# Fitting a nanobody to a winged helix-turn-helix regulator

How do you grip a surface where charged side chains lie next to small residues and exposed backbone? Polar groups give up water when they are covered, so a binder has to offer them partners while also matching the shape around them. That is our problem on this largely helical face of a winged helix-turn-helix transcriptional regulator from Pseudomonadota.

Here is the target: MSDSKICEYLDDIRTINVFDQQCAGHMLINHIADKWTLLVIFSLCQGVKRHSQIMAQIQGISPKMLTQTLRKLEAAGLVSREAFAEVPPRVEYRLTEIGESLASPLASLCSWAEDNYSTIKAMWDSHVPAENVA

And here is the starting nanobody: QVQLVESGGGLVQAEGSLRLSCLVSGDVFRYASMGWYRQAPGKQREFVARIYILGGTEYADSVRGRFTISKDNSKKTLYLQMGSLQPEDTAVYYCRLISIRVYWGQGTQVTVSS

The predicted pose of the binder on its target:
């Protein structure tokens, strides 16, 4: 019983293949499952932006990290870059059609996080008294 | 079964106004980007306006200042308010929704007479 048949069945279901490193779902997660990538996608969910506008919205991102993230997203076809002939040149970034289709399920995940994070944080901030351990 | 149904088209005099509506069936409306496109006879379909998932808007230069895109989440409806209409705005107008998939409506005819 080869693992390749298991991967084929999981592709038909489409919700399970994230555990097979050779399946498209797993490979996509490897490319987008980092903080800066997700935040840039979410910033562009608000519309077309210049580099400085994205950087102003994402606290803690360096200009180098933002440029690298935008290059990665552009290379993956999720973001497009457009340069306008102005003085100085104006460069804008936007989600591509595929990028917008990815951003839709990510927005649902963000909504879940907003609904649940205060509860999770409150539980994190509580603690077990030390004498139960000691 | 996602469906996009445009309405509100028709014949209008130059300088007139119309409001197009796009009613979305199915549970895809809230976290989708949406837009309006148009196609005049013999021309390619062209971008008119879009509203991004988090509410930012974008307009084609030819309609900026005259058209306004908006949506009402409770009614699952996308709108295009068209003002100062000109004969060059005559086209079939299509609603587009992008969620996990891209969906298009069947279109509604807008005819602007001089």
């Amino acid at each position: 019983m080869s693992d390749s048949k298991i991967c084929e069945y999981l592709d038909d279901i489409r919700t399970i293949n994230v555990f097979d490193q050779q399946c498209a779902g797993h490979m996509l997660i490897n490319h987008i499952a980092d903080k800066w990538t997700l935040l840039v996608i979410f910033s562009l969910c608000q519309g077309v932006k210049r580099h400085s506008q994205i950087m102003a919205q994402i606290q803690g991102i360096s200009p180098k990290m933002l440029t690298q993230t935008l290059r990665k997203l552009e290379a993956a076809g999720l973001v497009s870059r457009e340069a306008f002939a102005e003085v100085p040149p104006r460069v804008e970034y936007r989600l591509t059609e595929i990028g917008e289709s990815l951003a839709s399920p990510l927005a649902s995940l963000c909504s879940w996080a907003e609904d649940n994070y205060s509860t999770i944080k409150a539980m994190w901030d509580s603690h077990v008294p030390a004498e139960n351990v000691a | 079964q996602v469906q996009l149904v445009e309405s509100g088209g028709g014949l209008v005099q130059a300088e007139g106004s119309l409001r197009l509506s796009c009613l979305v069936s199915g549970d895809v409306f809230r976290y989708a980007s949406m837009g309006w496109y148009r196609q005049a006879p013999g021309k390619q379909r062209e971008f008119v306006a879009r509203i991004y998932i988090l509410g930012g808007t974008e307009y084609a230069d030819s309609v900026r200042g005259r058209f306004t895109i908006s949506k009402d989440n409770s009614k699952k409806t996308l709108y295009l308010q068209m003002g100062s209409l000109q004969p060059e705005d005559t086209a079939v107008y299509y609603c587009r929704l992008i969620s996990i998939r891209v969906y298009w409506g069947q279109g509604t005819q807008v005819t602007v007479s001089s």

Every structure and binding effect here is computed, and none is measured. Residues are numbered sequentially along each chain, without an antibody scheme. Mutations are always in the nanobody, and we compare each trial with the baseline, the best design so far.

## 1. Glu58Tyr/Ile98Asn

We begin with Glu58 in CDR2, which forms a salt bridge with target Arg94, and Ile98 in CDR3, which rests against target Glu97, Glu100 and Ser101. They become tyrosine and asparagine.

Computed binding goes down sharply, and we keep the starting design. No reliable binding geometry emerges. Losing either a charge pair or a hydrophobic contact could be responsible.

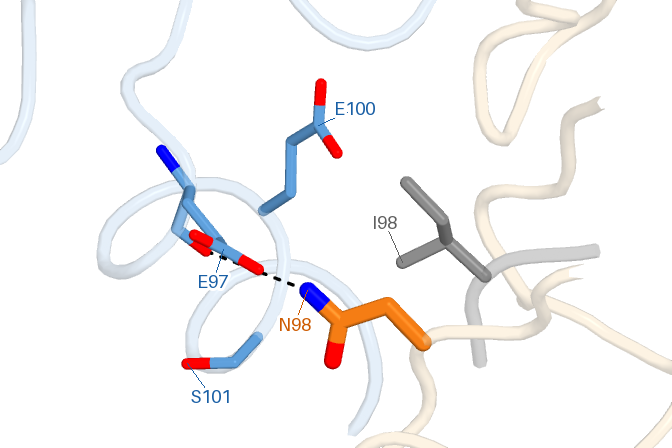
Ile98Asn beside target Glu97, Glu100 and Ser101, with the old side chain gray, the new one orange and target residues blue. The close-ups each come from a single predicted structure, whose polar contacts are dashed; only those that persist from model to model count as bonds in the text.

## 2. Leu54Ile/Ser99Lys

Leu54 in CDR2 touches target Cys45 and Gln46, and its backbone hydrogen-bonds to that of Cys45. Ser99 in CDR3 only grazes target Ser101 and Ser104.

This pair is a far poorer predicted binder and is dropped. The nanobody cannot be placed with confidence, so we can only suspect isoleucine's branching near the backbone, or lysine's length and charge.

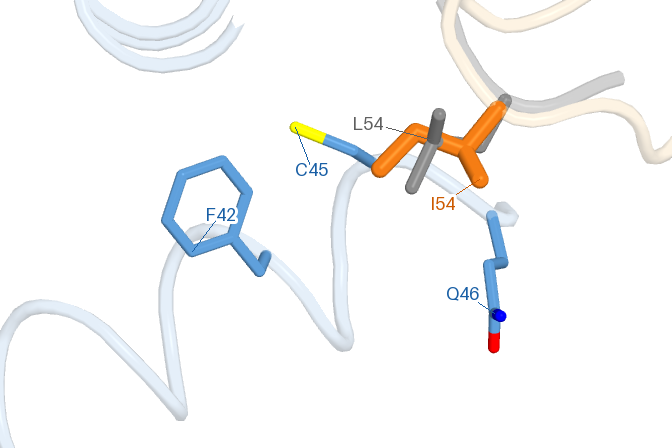
Leu54Ile near target Phe42, Cys45 and Gln46.

## 3. Tyr31Ser/Arg50Lys/Tyr52Arg

Tyr31 in CDR1 covers target Ala107, Ser108 and Ser111, hydrogen-bonding to the last. In CDR2, Arg50 pairs with target Glu100 near target Arg94, while Tyr52 lies against target Gln46 and Gly47.

Predicted affinity is lower, so the baseline stands. Ser31 hydrogen-bonds to Ser108 but misses Ser111. Lys50 and Arg52 both pair with Glu100, although Arg52 leaves Gln46 and sits near the like-charged Arg94. Binder Val102 also loses target Glu97. Reduced packing may outweigh the new polar contacts.

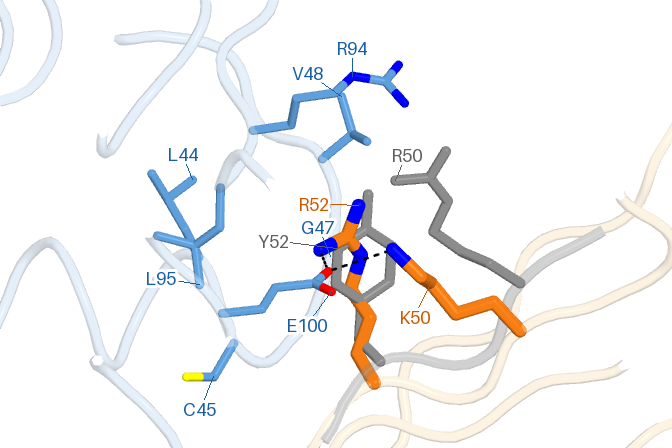
Arg50Lys/Tyr52Arg among target residues including Gly47, Arg94 and Glu100.

## 4. Val102Tyr

Now take Val102 in CDR3, which touches target Glu97, and make it tyrosine.

The nanobody is predicted to bind more tightly and becomes the baseline. Tyr102 keeps the Glu97 contact and extends to target Ser101, adding packing and a hydrogen bond. That extra reach probably explains the gain.

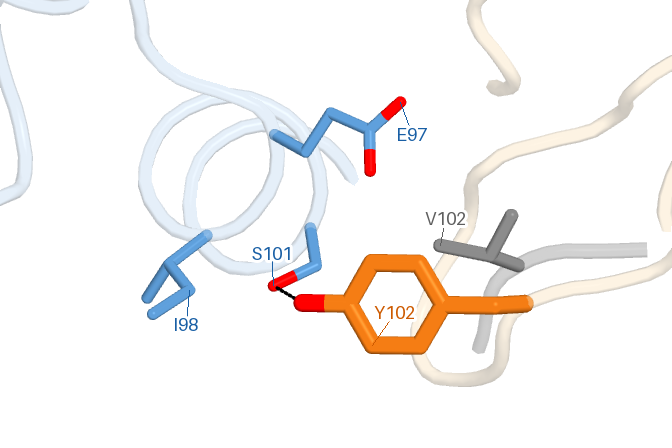
Val102Tyr with target Glu97, Ile98 and Ser101.

## 5. Tyr31Phe/Tyr52Trp

Here Tyr31, hydrogen-bonded to target Ser111, sheds its hydroxyl. Tyr52, which in this baseline touches target Gly47 and Glu100, becomes tryptophan.

Computed binding goes up, and we carry both forward. Phe31 loses the Ser111 hydrogen bond but keeps its packing and its backbone hydrogen bond to target Ser104. Trp52 spans target Gln46, Gly47, Arg94 and Glu100, and binder Ile53 gains a backbone hydrogen bond with target Cys45. The broader ring may help, but we cannot separate the two mutations.

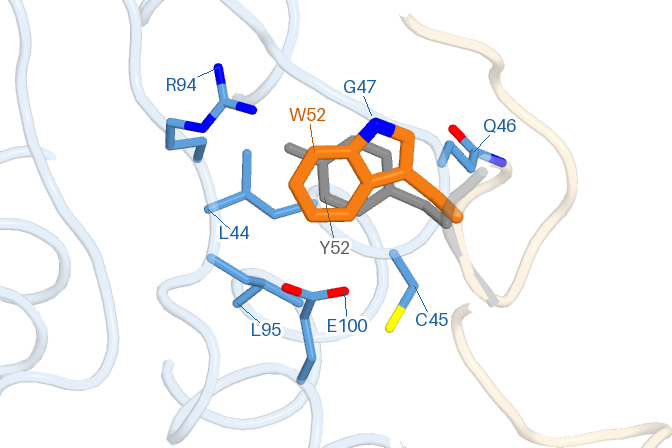
Tyr52Trp among target residues including Gln46, Gly47, Arg94 and Glu100.

## 6. Ile98Pro

We return to binder Ile98, lying against target Glu97, Glu100 and Ser101, and substitute proline.

The mutation is computed to be strongly unfavorable and is discarded. Pro98 no longer reaches Ser101, binder Tyr102 loses its hold on that serine too, and binder Ser33 stops packing against Glu100. Proline's short, constrained ring probably disturbs the surrounding loop.

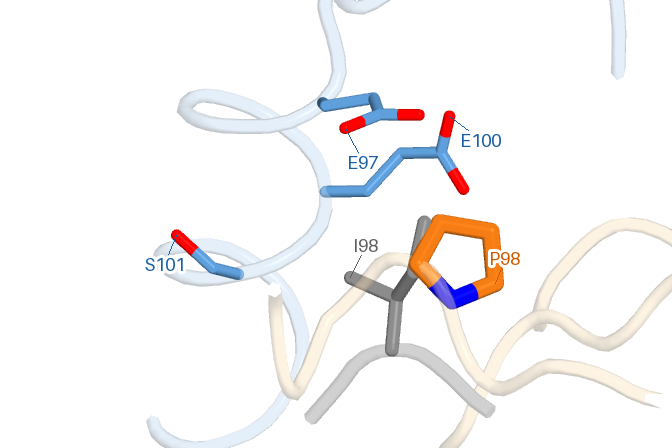
Ile98Pro facing target Glu97, Glu100 and Ser101.

## 7. Leu54Asn/Tyr102Val

Leu54, against target Cys45 and Gln46, becomes polar. Tyr102, which touches and hydrogen-bonds to target Glu97 and Ser101, returns to valine.

Predicted affinity is much lower, and neither is kept. Asn54 preserves leucine's contacts, but Val102 retains only packing with Glu97. Binder Gly56 loses its backbone hydrogen bond to Gln46, and binder Ser33 its packing with target Glu100. Undoing trial 4 likely contributes, while asparagine's share is unknown.

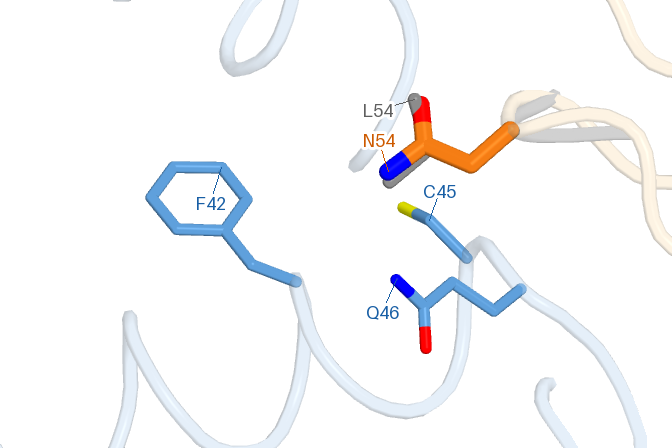
Leu54Asn beside target Phe42, Cys45 and Gln46.

## 8. Arg96Glu

Arg96 in CDR3 forms a salt bridge with target Glu97. What happens when its charge is reversed?

The variant is predicted to bind far more weakly, so arginine stays. Two carboxylates now face each other, and hydrogen bonds disappear between binder Gly56 and target Gln46, and between binder Tyr102 and target Ser101. Repulsion replacing attraction is the likely cause.

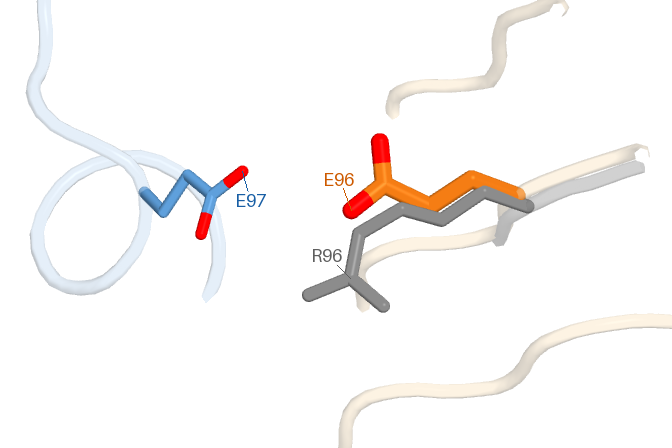
Arg96Glu opposite target Glu97.

## 9. Met34Val/Leu54Tyr/Ile100Thr

Each loop changes here. Met34 in CDR1 has no consistent target contact, Leu54 touches target Cys45 and Gln46, and Ile100 in CDR3 rests on target Pro105.

We get a better predicted binder, and all three enter the baseline. Tyr54 keeps leucine's contacts and adds target Phe42 and Ala107. Val34 still has no steady partner, and Thr100 still meets Pro105. The wider packing plausibly offsets the loss of binder Tyr102's hydrogen bond to target Ser101 and binder Ser33's packing with target Glu100, though no mutation is tested alone.

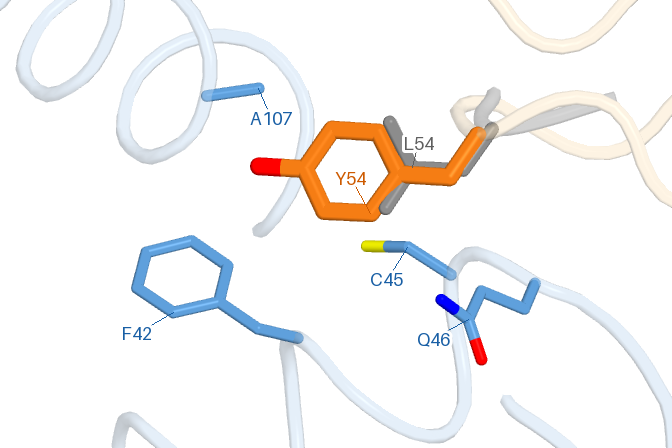
Leu54Tyr with target Phe42, Cys45, Gln46 and Ala107.

## 10. Trp52Thr

Next, threonine replaces Trp52, which contacts target Gln46, Gly47, Arg94 and Glu100.

Computed binding goes down steeply, and tryptophan remains. There is no dependable model of the complex to inspect, but threonine is presumably too small to cover the same surface.

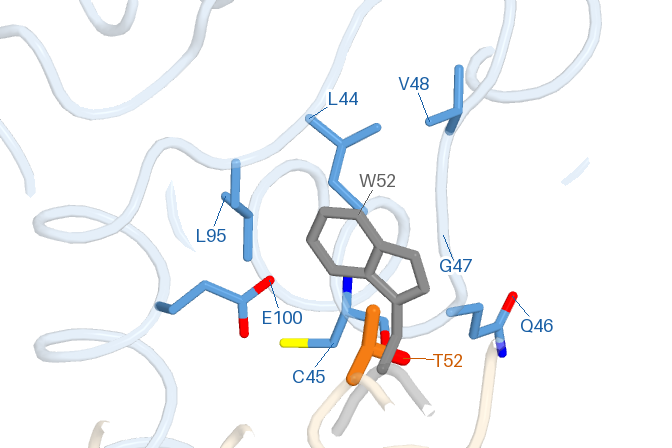
Trp52Thr near target residues including Gln46, Gly47 and Glu100.

## 11. Phe31Gln/Tyr54Asp/Arg96Asn

Phe31 lies over target Ala107, Ser108 and Ser111, and Tyr54 over target Phe42, Cys45, Gln46 and Ala107. Arg96 pairs with target Glu97.

Together the replacements are computed to be highly unfavorable, leaving the baseline unchanged. No convincing bound arrangement appears. Removing two aromatic rings and a salt bridge could explain this, but we cannot apportion the loss.

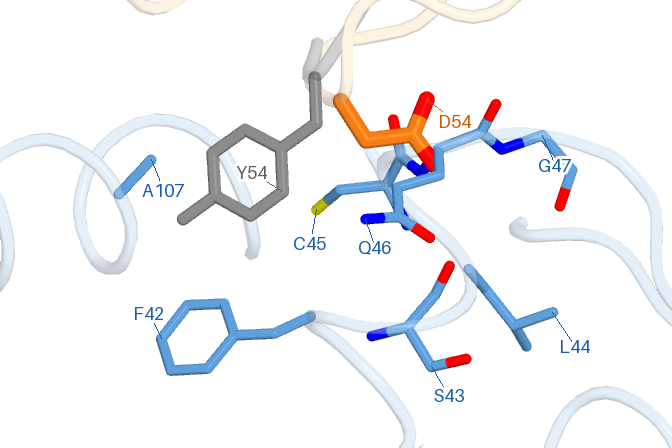
Tyr54Asp, with the variant laid onto the earlier design's pose, near target residues including Phe42, Cys45, Gln46 and Ala107.

## 12. Ile53Trp/Thr100Asn

Ile53 in CDR2 sits among target Cys45, Ala103 and Ser104, with a backbone hydrogen bond to Cys45. Thr100 touches target Pro105.

With tryptophan and asparagine there, predicted affinity is far lower, and both are rejected. The nanobody's placement becomes uncertain. Tryptophan may be too bulky for isoleucine's space, although asparagine could also contribute.

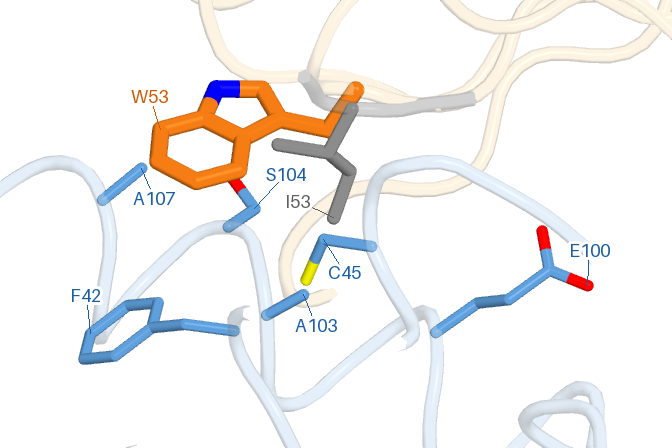
Ile53Trp among target residues including Cys45, Ala103 and Ser104.

## 13. Ser33Asn/Ile98Thr

Ser33 in CDR1 hydrogen-bonds to target Glu100. Binder Ile98 touches that same glutamate, along with target Glu97 and Ser101.

The result is a much poorer predicted binder, which we set aside. Asn33 keeps the hydrogen bond and adds packing, but Thr98 only brushes the glutamates, and binder Tyr102 loses contact with Ser101. Read alongside trial 6, this suggests that isoleucine's hydrophobic bulk supports this patch.

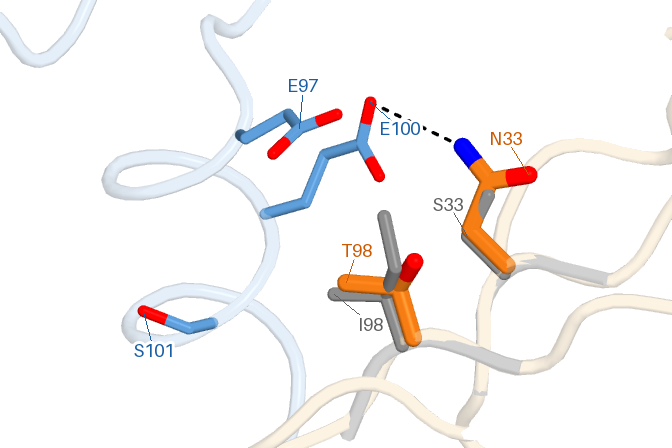
Ser33Asn/Ile98Thr beside target Glu97, Glu100 and Ser101.

## 14. Gly56Asn

Gly56 in CDR2 hydrogen-bonds to target Gln46, backbone to backbone. Now it acquires a side chain.

Computed binding goes down, so we keep glycine. Asn56 touches Gln46 and hydrogen-bonds to its backbone, but the original main-chain pairing is gone. Glycine may permit a loop shape that asparagine adopts less easily.

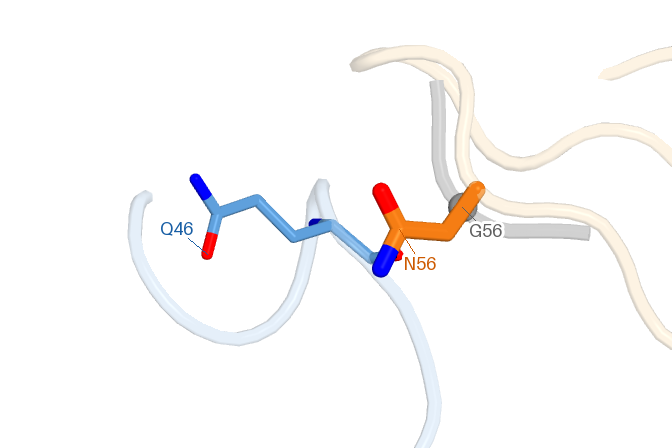
Gly56Asn next to target Gln46.

## 15. Ser33Phe/Arg50His/Tyr54Phe

Ser33 and Arg50 engage target Glu100 through a hydrogen bond and a salt bridge, respectively. Tyr54 touches target Phe42, Cys45, Gln46 and Ala107.

This combination is predicted to bind much more weakly and is not adopted. Phe54 keeps tyrosine's contacts, and Phe33 meets target Cys45, Leu95, Glu100 and Ala103. However, His50 scarcely reaches Glu100, and binder Trp52 trades that glutamate for target Leu44, Cys45 and Val48. Covering a carboxylate while removing its polar partners probably costs more than the new packing returns.

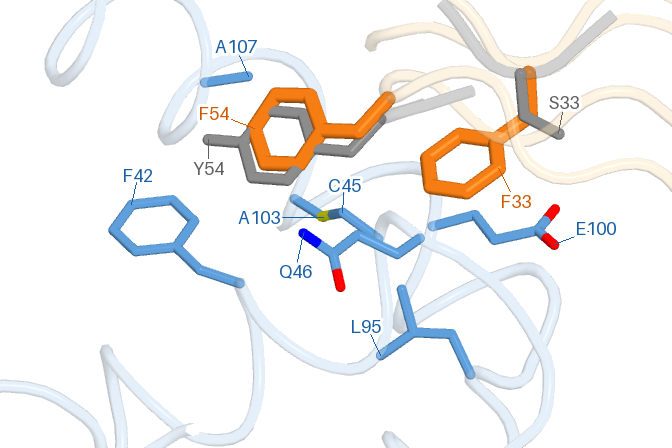
Ser33Phe/Tyr54Phe among target residues including Phe42, Cys45, Glu100 and Ala103.

## What this target wants from a binder

The best design comes from trial 9 and carries Tyr31Phe/Met34Val/Tyr52Trp/Leu54Tyr/Ile100Thr/Val102Tyr. Its predicted affinity is far higher than the starting nanobody's, with moderate confidence in the modelled interface.

Its sequence is: QVQLVESGGGLVQAEGSLRLSCLVSGDVFRFASVGWYRQAPGKQREFVARIWIYGGTEYADSVRGRFTISKDNSKKTLYLQMGSLQPEDTAVYYCRLISTRYYWGQGTQVTVSS

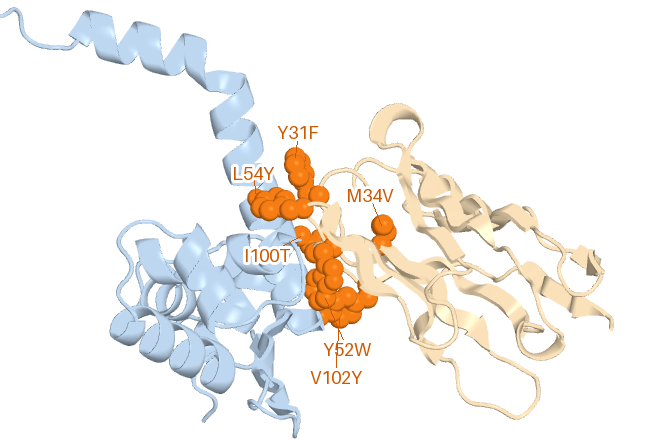
The whole final complex, with the target pale blue, the binder pale orange and side chains that differ from the start as orange spheres.

The predictions favor aromatic side chains spread across this face: binder Phe31 on the target helix around Ala107, Trp52 between target Gln46 and Glu100, Tyr54 reaching target Phe42, and Tyr102 reaching target Ser101. Single mutations support the choices at 52 and 102, while those at 31 and 54 rest on combined changes.

Among these rings, they favor hydrophobic isoleucines at binder positions 53 and 98 and glycine at 56, with the CDR2 backbone paired to target Cys45 and Gln46. They also favor partners for the target's charges: binder Arg96 for Glu97, binder Arg50 and Ser33 for Glu100, and binder Glu58 for Arg94. Of these partners, only Arg96 is tested alone.

They disfavor a negative charge at binder position 96, proline at 98, a small residue such as threonine at 52, and asparagine at 56. More tentatively, they argue against polar residues at 98, a bulky ring at 53, and any extra packing that leaves target Glu100 without its polar partners.